This site on a bacterial CBS domain-containing protein mixes nonpolar side chains with acidic, basic and amide groups, spread over a helix and neighboring loops. A binder has to cover the greasy patches while accommodating the polar groups between them. Here the binder was a nanobody (VHH).

Target sequence: MTIRNWGPVRDCMRTDVTEVDGRLDVLTALKTMKKVGATSLIVKRRDENDEYGMVLFSDIAKEVIAKNRAPERVNVYEIMSKPILTVRPDMEIRYCARLFENFGISHAPVVEDDKIIGMVSYYLLVLHGLPDLD

Starting nanobody: QVQLAESGGGLVQPGGSLRLSCSASGGFSDIHAMGWYRQAPGKQRELVASILMFSSAITNYADSVKGRFTISRDNVEKRVYLEMNNLKPEDTAVYYCNAMTSSSDYWGQGTQVTVSS

Predicted structure:
């Protein structure tokens, strides 16, 4: 059986990453996500000793919509995932997908030299990572 | 090249406990994640538990072992542990240590765990 070399995360990642302050309300965060076409937001570290956070549409659905909360009255830090797993841009998408499965996640920031340079998700791994999909 | 060595398997009665250990050697320090898989006779290999090997020690568990098994790490010694409590006959399997980098994965030879009265 031939093992495919499917290429690295850097070749399918989204580089237009949106970062927000954790004190931003969810309604404003949603408007930002809609405007830029983002499916996830990175929540800024408070200092160099803090960790990044992340908010997905699923977090908003679970913690705001399902609980009948007003999105303008919920802050992003209240619903974010933190700490979050990150990946390196040279990680092969095969191993990125297994990492996601092994840790029960669907999105990860791509980090190089302590800087977020992109974002990867199952969507990006499948639709932008697989060869010959165009 | 990473080499993995497991220890701690054996025969135990239902309700008993075992602690598996896995050490990584071979001069690589770029291991991204480690974990434990198991394979019972006639079944496919399945993930049991995983742990991140850099910044935060993020973990995940198979539903069948949550609350009974605990994975932990020692990054200085490049070692991971699986503490297995309240063992059941369905936990009987060969347990494999796995280490994953950005471009490769490595497997131990496996250690037998048998839960039987």
């Amino acid at each position: 059986m031939t093992i495919r070399n499917w290429g690295p995360v850097r070749d399918c990642m989204r580089t237009d990453v949106t970062e927000v302050d954790g004190r931003l309300d969810v309604l404003t965060a949603l408007k930002t996500m809609k405007k830029v076409g983002a499916t996830s937001l990175i929540v800024k570290r408070r200092d160099e000793n803090d960790e990044y956070g992340m908010v997905l549409f699923s977090d908003i659905a679970k913690e705001v919509i399902a609980k009948n909360r007003a999105p303008e009255r919920v802050n992003v830090y209240e619903i974010m995932s933190k700490p979050i797993l990150t990946v390196r841009p040279d990680m092969e998408i095969r191993y990125c997908a297994r990492l996601f499965e092994n840790f029960g996640i669907s999105h990860a920031p791509v980090v190089e030299d302590d800087k977020i340079i992109g974002m990867v998700s199952y969507y990006l791994l499948v639709l932008h990572g697989l060869p010959d999909l165009d | 090249q990473v080499q993995l060595a497991e220890s701690g398997g054996g025969l135990v009665q239902p309700g008993g406990s075992l602690r598996l250990s896995c050490s990584a050697s071979g001069g690589f320090s770029d291991i991204h994640a480690m974990g434990w898989y198991r394979q019972a006779p006639g079944k496919q290999r399945e993930l049991v538990a995983s742990i991140l090997m850099f910044s935060s020690a993020i973990t995940n568990y198979a539903d069948s072992v949550k609350g009974r098994f605990t994975i932990s790490r020692d990054n200085v010694e490049k070692r991971v542990y699986l503490e297995m409590n309240n063992l059941k006959p369905e936990d009987t399997a060969v347990y494999y240590c796995n280490a994953m980098t950005s471009s490769s994965d490595y497997w131990g030879q496996g250690t037998q765990v048998t839960v039987s009265s």

All structures and effects on binding described here were computed, and none was measured. Numbering runs sequentially along each chain, without an antibody scheme, and changes always refer to the nanobody.

In the starting model, the nanobody's Ala33, Ser50, Leu52, Ile58 and Asn60 surrounded target Phe103, while its Tyr37, Ser50 and Asn60 hydrogen-bonded to target Asn102. CDR3 lay against target Met91, Glu92, Tyr95, Arg98 and Leu99.

## Design 1

F54T+I58L+M100L+S102L scored about level with the starting nanobody, which remained the current lead. In CDR2, Thr54 made no steady contact, and Leu58 kept target Phe103 but gave up Pro83, Ile84 and Leu85. In CDR3, Leu100 preserved methionine's packing, and Leu102 reached target Arg88. Gains and losses may have offset each other.

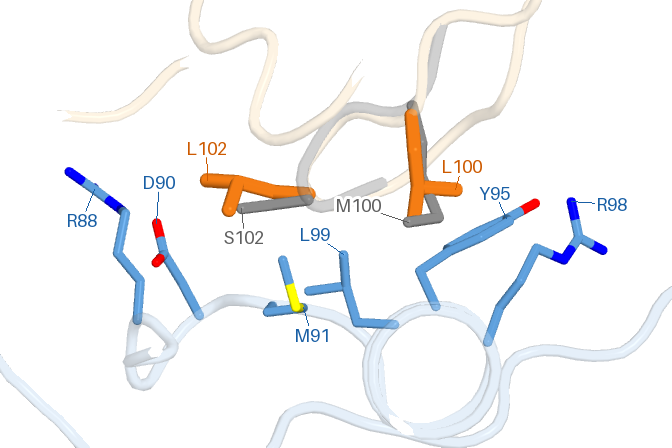
S102L and M100L near target Arg88, Met91, Tyr95 and Leu99, with old side chains gray, new ones orange and target residues blue. Each close-up shows one of several predicted models, with close polar atoms joined by dashes; a bond that most other predictions lack is treated as absent in the text.

## Design 2

F54R was favored by the calculation and became the current lead. Phe54 in CDR2 had only grazed target Thr86, whereas Arg54 sat near target Arg88. Like charges would normally repel, so the contacts do not explain the gain.

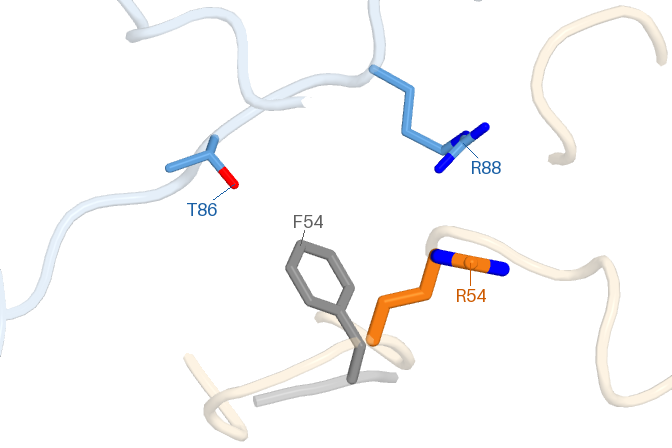
F54R beside target Thr86 and Arg88.

## Design 3

The calculation strongly disfavored S104G. Serine and glycine at this CDR3 position both only brushed target Tyr95. Elsewhere, the nanobody's His32 gained packing on target Arg88, but its Ile58 lost target Leu85 and its Ser103 lost target Glu92. These modest shifts leave the size of the penalty unexplained.

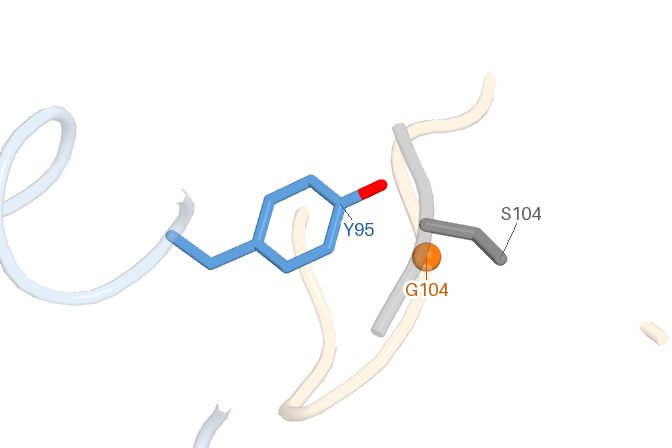
S104G beside target Tyr95.

## Design 4

R54Y+T101S+S102N+S103T made little difference, and the current lead stayed. Tyr54 skimmed target Thr86, while Ser101 and Thr103 repeated their predecessors' contacts. The nanobody's new Asn102 added packing on target Arg88 and Asp90 and kept the backbone hydrogen bond to Glu92. The wider contact brought no net predicted benefit.

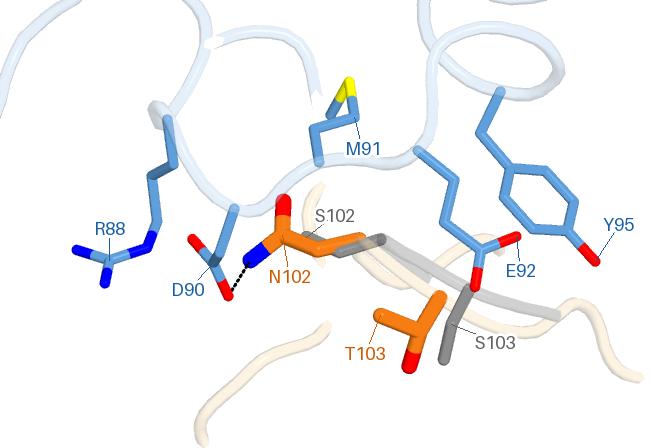
S102N and S103T near target Arg88, Asp90, Met91 and Glu92.

## Design 5

A33L+I58F+S102V+S103Y was heavily disfavored. Each larger side chain found something new on the target: Leu33 reached Leu99, Phe58 reached Phe103, and Val102 reached Arg88 and Asp90, while Tyr103 traded packing on Glu92 for a hydrogen bond to Asp90.

However, the nanobody's Tyr37 and Leu47 lost their contacts with target Asn102, and its Ser50 switched from that residue's backbone to its side chain. Added bulk may have disturbed this polar network, though no single change can be blamed.

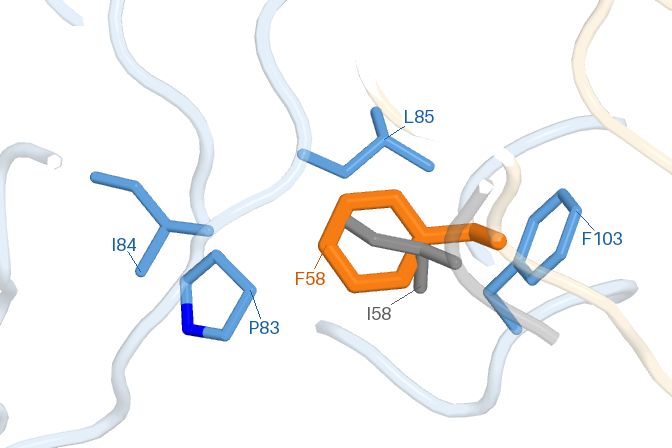
I58F among target Pro83, Ile84, Leu85 and Phe103.

## Design 6

D105K was strongly disfavored by the calculation. Asp105 in CDR3 had packed against target Tyr95 and formed a salt bridge with Arg98. With lysine, no reliable binding mode was predicted, plausibly because an attractive charge pair had become a repulsive one.

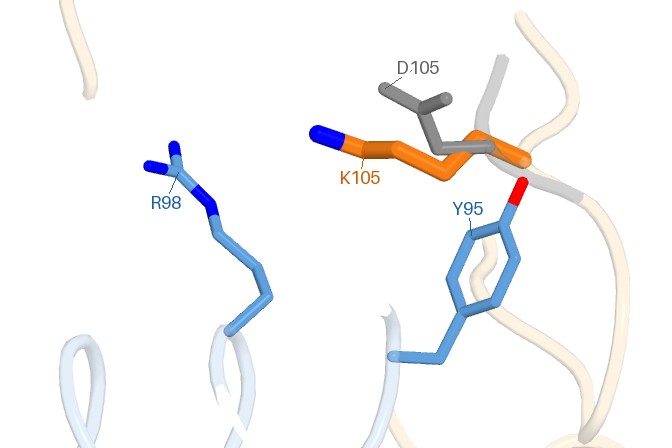
D105K near target Tyr95 and Arg98.

## Design 7

The calculation weighed heavily against A33Y+S50Q+L52G+M100L and could not place the nanobody with confidence. Ala33, Ser50 and Leu52 had all touched target Phe103. Enlarging the first two while stripping the third of its side chain probably spoiled the fit around that ring, although their separate effects are unknown.

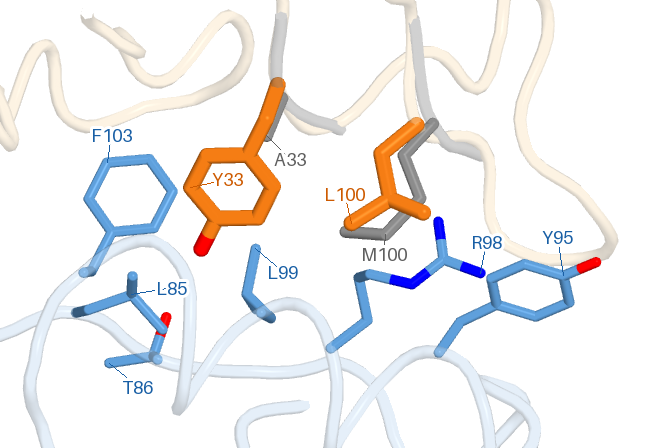
A33Y and M100L, laid onto the earlier design's pose, near target Tyr95, Arg98, Leu99 and Phe103.

## Design 8

S102N alone left the score essentially unchanged. Like serine, asparagine packed on target Met91 and kept the backbone hydrogen bond to Glu92. That bond uses main-chain atoms, which may explain the tolerance for a different side chain.

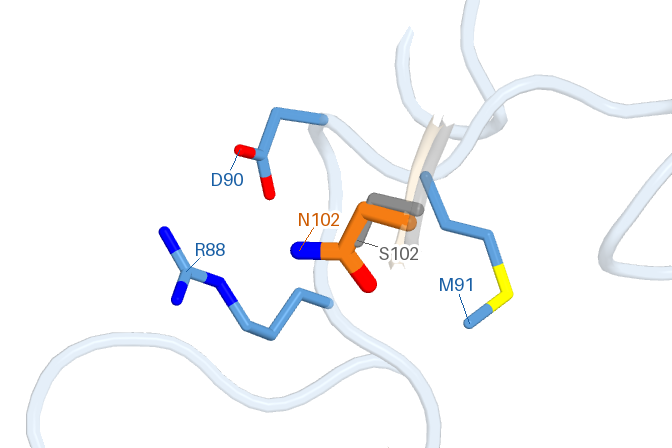
S102N near target Arg88, Asp90 and Met91.

## Design 9

I58V was disfavored by the calculation. Isoleucine had covered the target loop at Pro83, Ile84 and Leu85, whereas valine, one carbon smaller, touched only Phe103. Lost loop packing is a plausible cause, though Leu58 shed the same contacts in Design 1 without a net penalty, in the company of other changes.

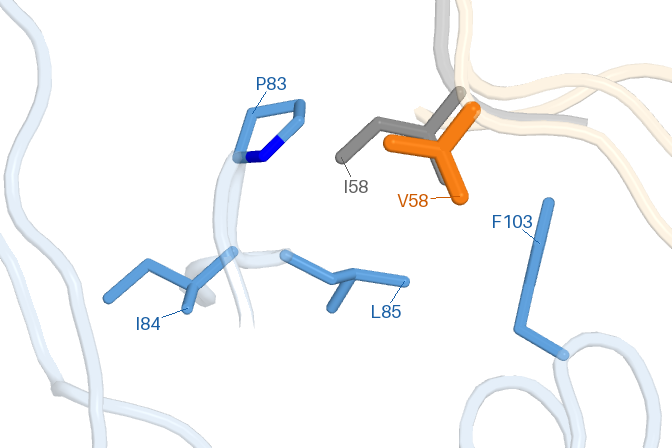
I58V among target Pro83, Ile84, Leu85 and Phe103.

## Design 10

L52R was sharply disfavored and yielded no dependable model of the complex. Leu52 in CDR2 had rested on target Leu85 and Phe103. Arginine probably suits this nonpolar patch poorly, since burying its charge without a partner is costly.

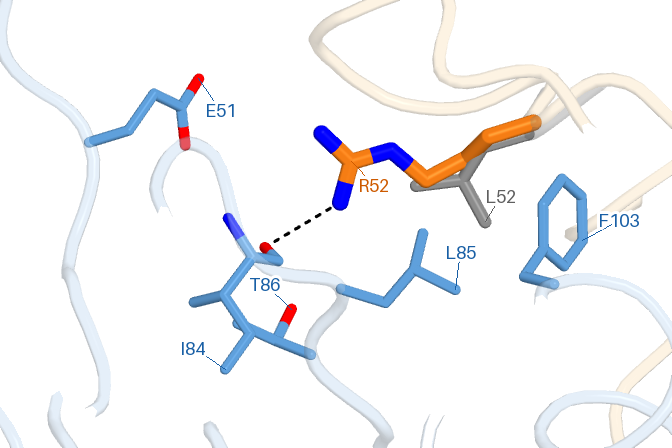
L52R near target Glu51, Leu85 and Phe103.

## Design 11

L52F+R54P+S102D+S104R was neither favored nor disfavored, so it was not carried forward. Phe52 kept leucine's packing on target Leu85 and Phe103, consistent with a preference for nonpolar residues there. Pro54 and Arg104 scarcely met the target. Asp102 formed a salt bridge with target Arg88, and the nanobody's His32 gained a hydrogen bond to it, yet the combination gave no predicted advantage.

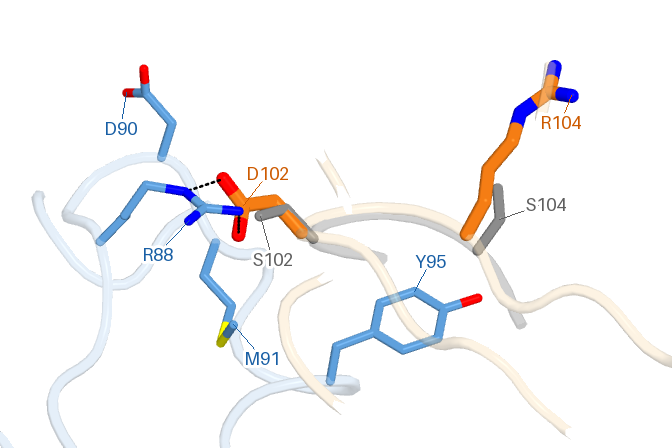
S102D and S104R near target Arg88, Asp90, Met91 and Tyr95.

## Design 12

A33Y+S50Y+S56W+S104G was strongly disfavored, with no trustworthy placement on the target. Aromatic rings replaced the small Ala33 and Ser50 next to target Phe103, and tryptophan replaced Ser56 near target Glu51 and Pro83. Crowding is a reasonable inference, but S104G had already been costly on its own in this lead.

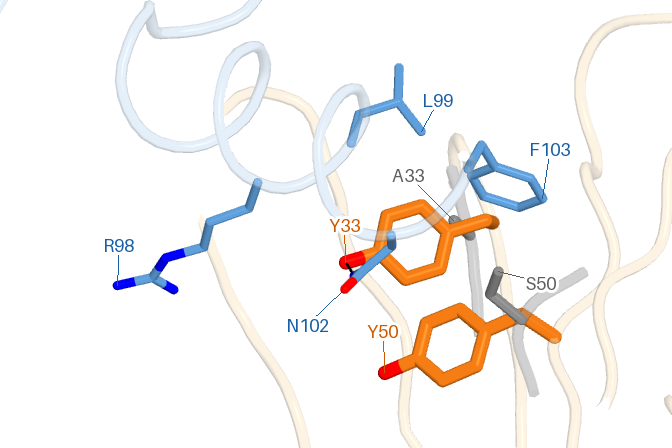
A33Y and S50Y near target Leu99, Asn102 and Phe103.

## Design 13

The calculation disfavored A33V by a wide margin. Valine in this CDR1 position still packed on target Phe103, and the nanobody's Asp105 gained packing on target Arg98, but its Tyr37 lost the hydrogen bond to target Asn102. This isolated change suggests that even two extra methyl groups are hard to fit here.

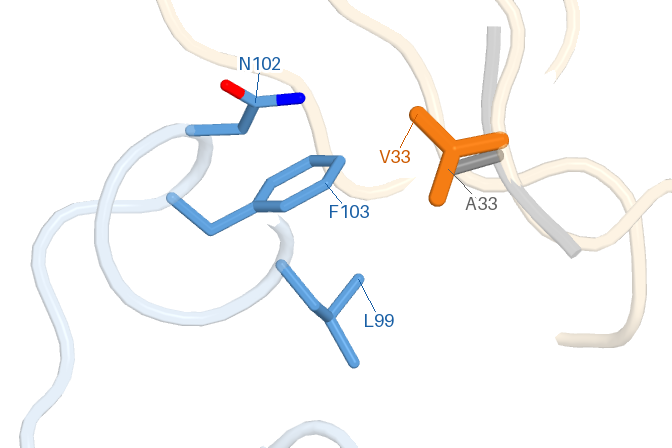
A33V near target Leu99, Asn102 and Phe103.

## Design 14

With S102L, the score stayed about where it was. Leucine added packing on target Arg88 while retaining serine's Met91 contact and backbone bond to Glu92. As with asparagine, the side chain seemed to matter little.

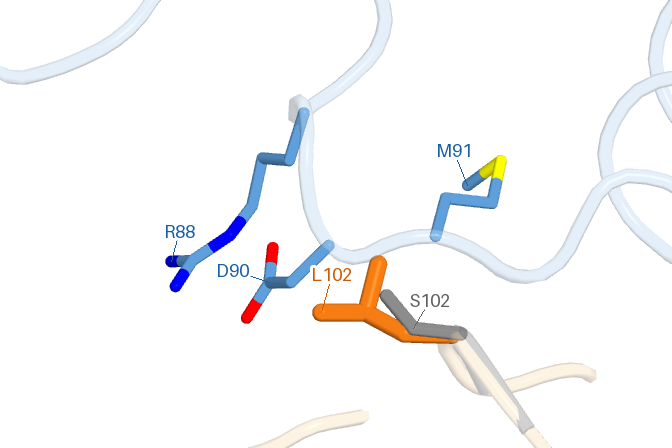
S102L near target Arg88, Asp90 and Met91.

## Design 15

A33I+S50V+S102M+D105F was heavily disfavored by the calculation. Ile33 reached target Leu99 as the nanobody's His32 lost it, Met102 reached target Arg88, and the nanobody's Ser103 gained a backbone hydrogen bond to target Tyr95. However, Val50 replaced the hydrogen bond to target Asn102 with packing, and Phe105 lay against target Arg98 without a salt bridge. Those polar losses, the bulk at position 33, or both could account for the drop.

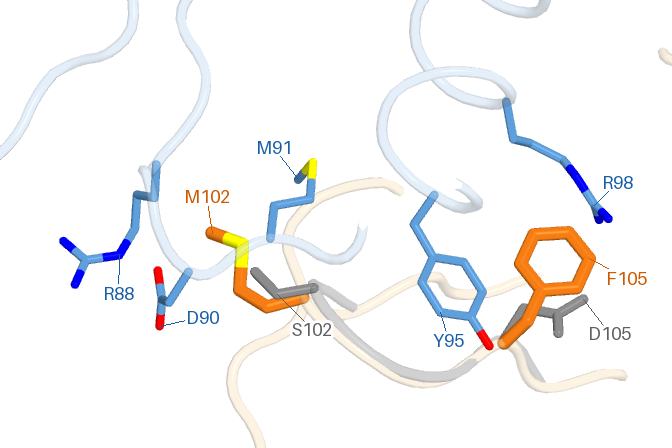
S102M and D105F near target Arg88, Met91, Tyr95 and Arg98.

## Design 16

The calculation strongly disfavored H32F+A33Y+S50W+I58Y and found no convincing docked arrangement. His32 had packed on target Met91 and Leu99, Ala33 and Ser50 on Phe103, and Ile58 on the loop from Pro83 to Leu85. Large rings at all these positions probably overfilled a close-fitting surface.

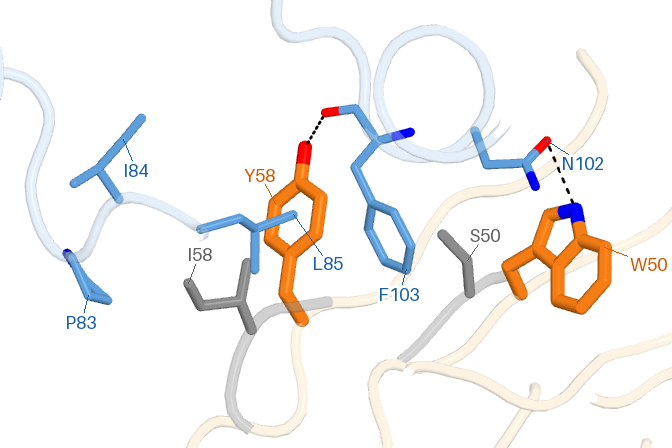
I58Y and S50W near target Pro83, Leu85, Asn102 and Phe103.

## Design 17

H32E+M100L+S102A+D105E was favored by the calculation and became the current lead, retaining Arg54. Glu32 in CDR1 formed a salt bridge with target Arg88 and kept histidine's packing on Met91, though not on Leu99. Glu105 preserved the bridge to target Arg98, which also gained a hydrogen bond from the nanobody's Tyr37.

Leu100 and Glu105 no longer packed on target Tyr95, while Ala102 kept serine's contacts. Better pairing with the target's arginines is a plausible explanation, but none of these changes was tested alone.

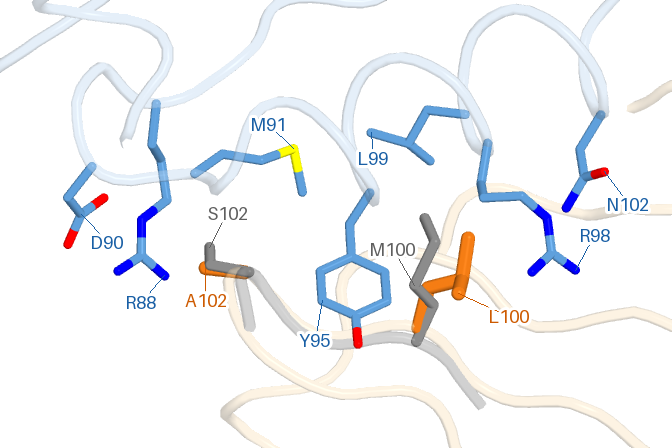
S102A and M100L near target Met91, Tyr95, Arg98 and Leu99.

## Design 18

S104G, made in the new lead, had no appreciable effect and was not kept. Position 104 again only grazed target Tyr95, and the nanobody's Ser103 again lost target Glu92. That lost contact therefore cannot by itself explain the large penalty in Design 3. The cost of glycine apparently depended on the surrounding sequence.

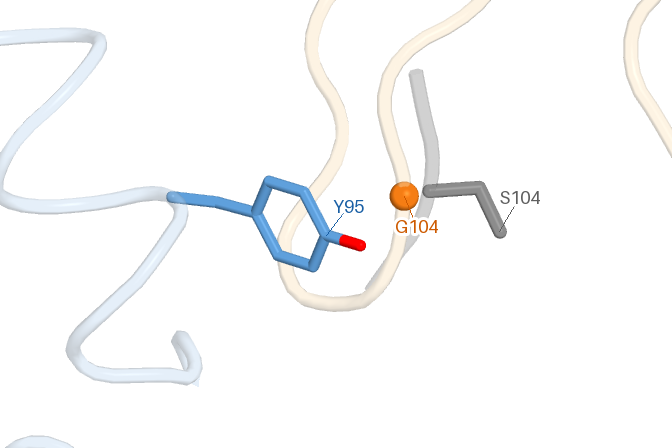
S104G next to target Tyr95.

## What the predictions favor

Design 17 was the best overall. It carried H32E+F54R+M100L+S102A+D105E relative to the start, ranked above it, and had a confidently predicted interface.

Final nanobody: QVQLAESGGGLVQPGGSLRLSCSASGGFSDIEAMGWYRQAPGKQRELVASILMRSSAITNYADSVKGRFTISRDNVEKRVYLEMNNLKPEDTAVYYCNALTASSEYWGQGTQVTVSS

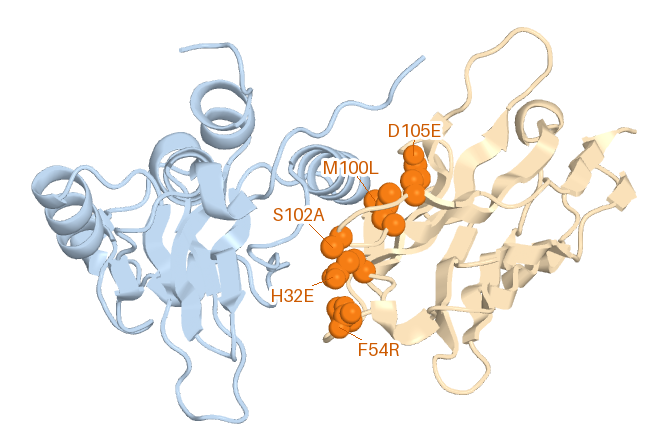
The final complex, with the target pale blue, the nanobody pale orange and side chains that differ from the start as orange spheres.

The predictions favor a close fit around target Phe103 and Asn102. On the nanobody, that means alanine at 33, a small hydrogen-bonding serine at 50, and the framework contacts of Tyr37, Leu47 and Asn60. Nonpolar residues suit the adjoining patch: leucine or possibly phenylalanine at 52 against target Leu85, isoleucine at 58 along the Pro83 loop, and leucine or methionine at 100 against target Leu99.

They also favor an acid at nanobody position 105 facing target Arg98. Glutamate at 32 facing target Arg88 belonged to the best combination, although its own contribution is unknown. Position 102 kept its backbone bond to target Glu92 with varied side chains, and arginine at 54 helped for reasons the contacts did not reveal.

The calculations argue against enlarging Ala33, which was strongly disfavored in every design that did so, and against a positive charge at 52 or 105, valine at 58, and clusters of bulky rings near target Phe103. Glycine at 104 was costly in one background and brought no gain in the other.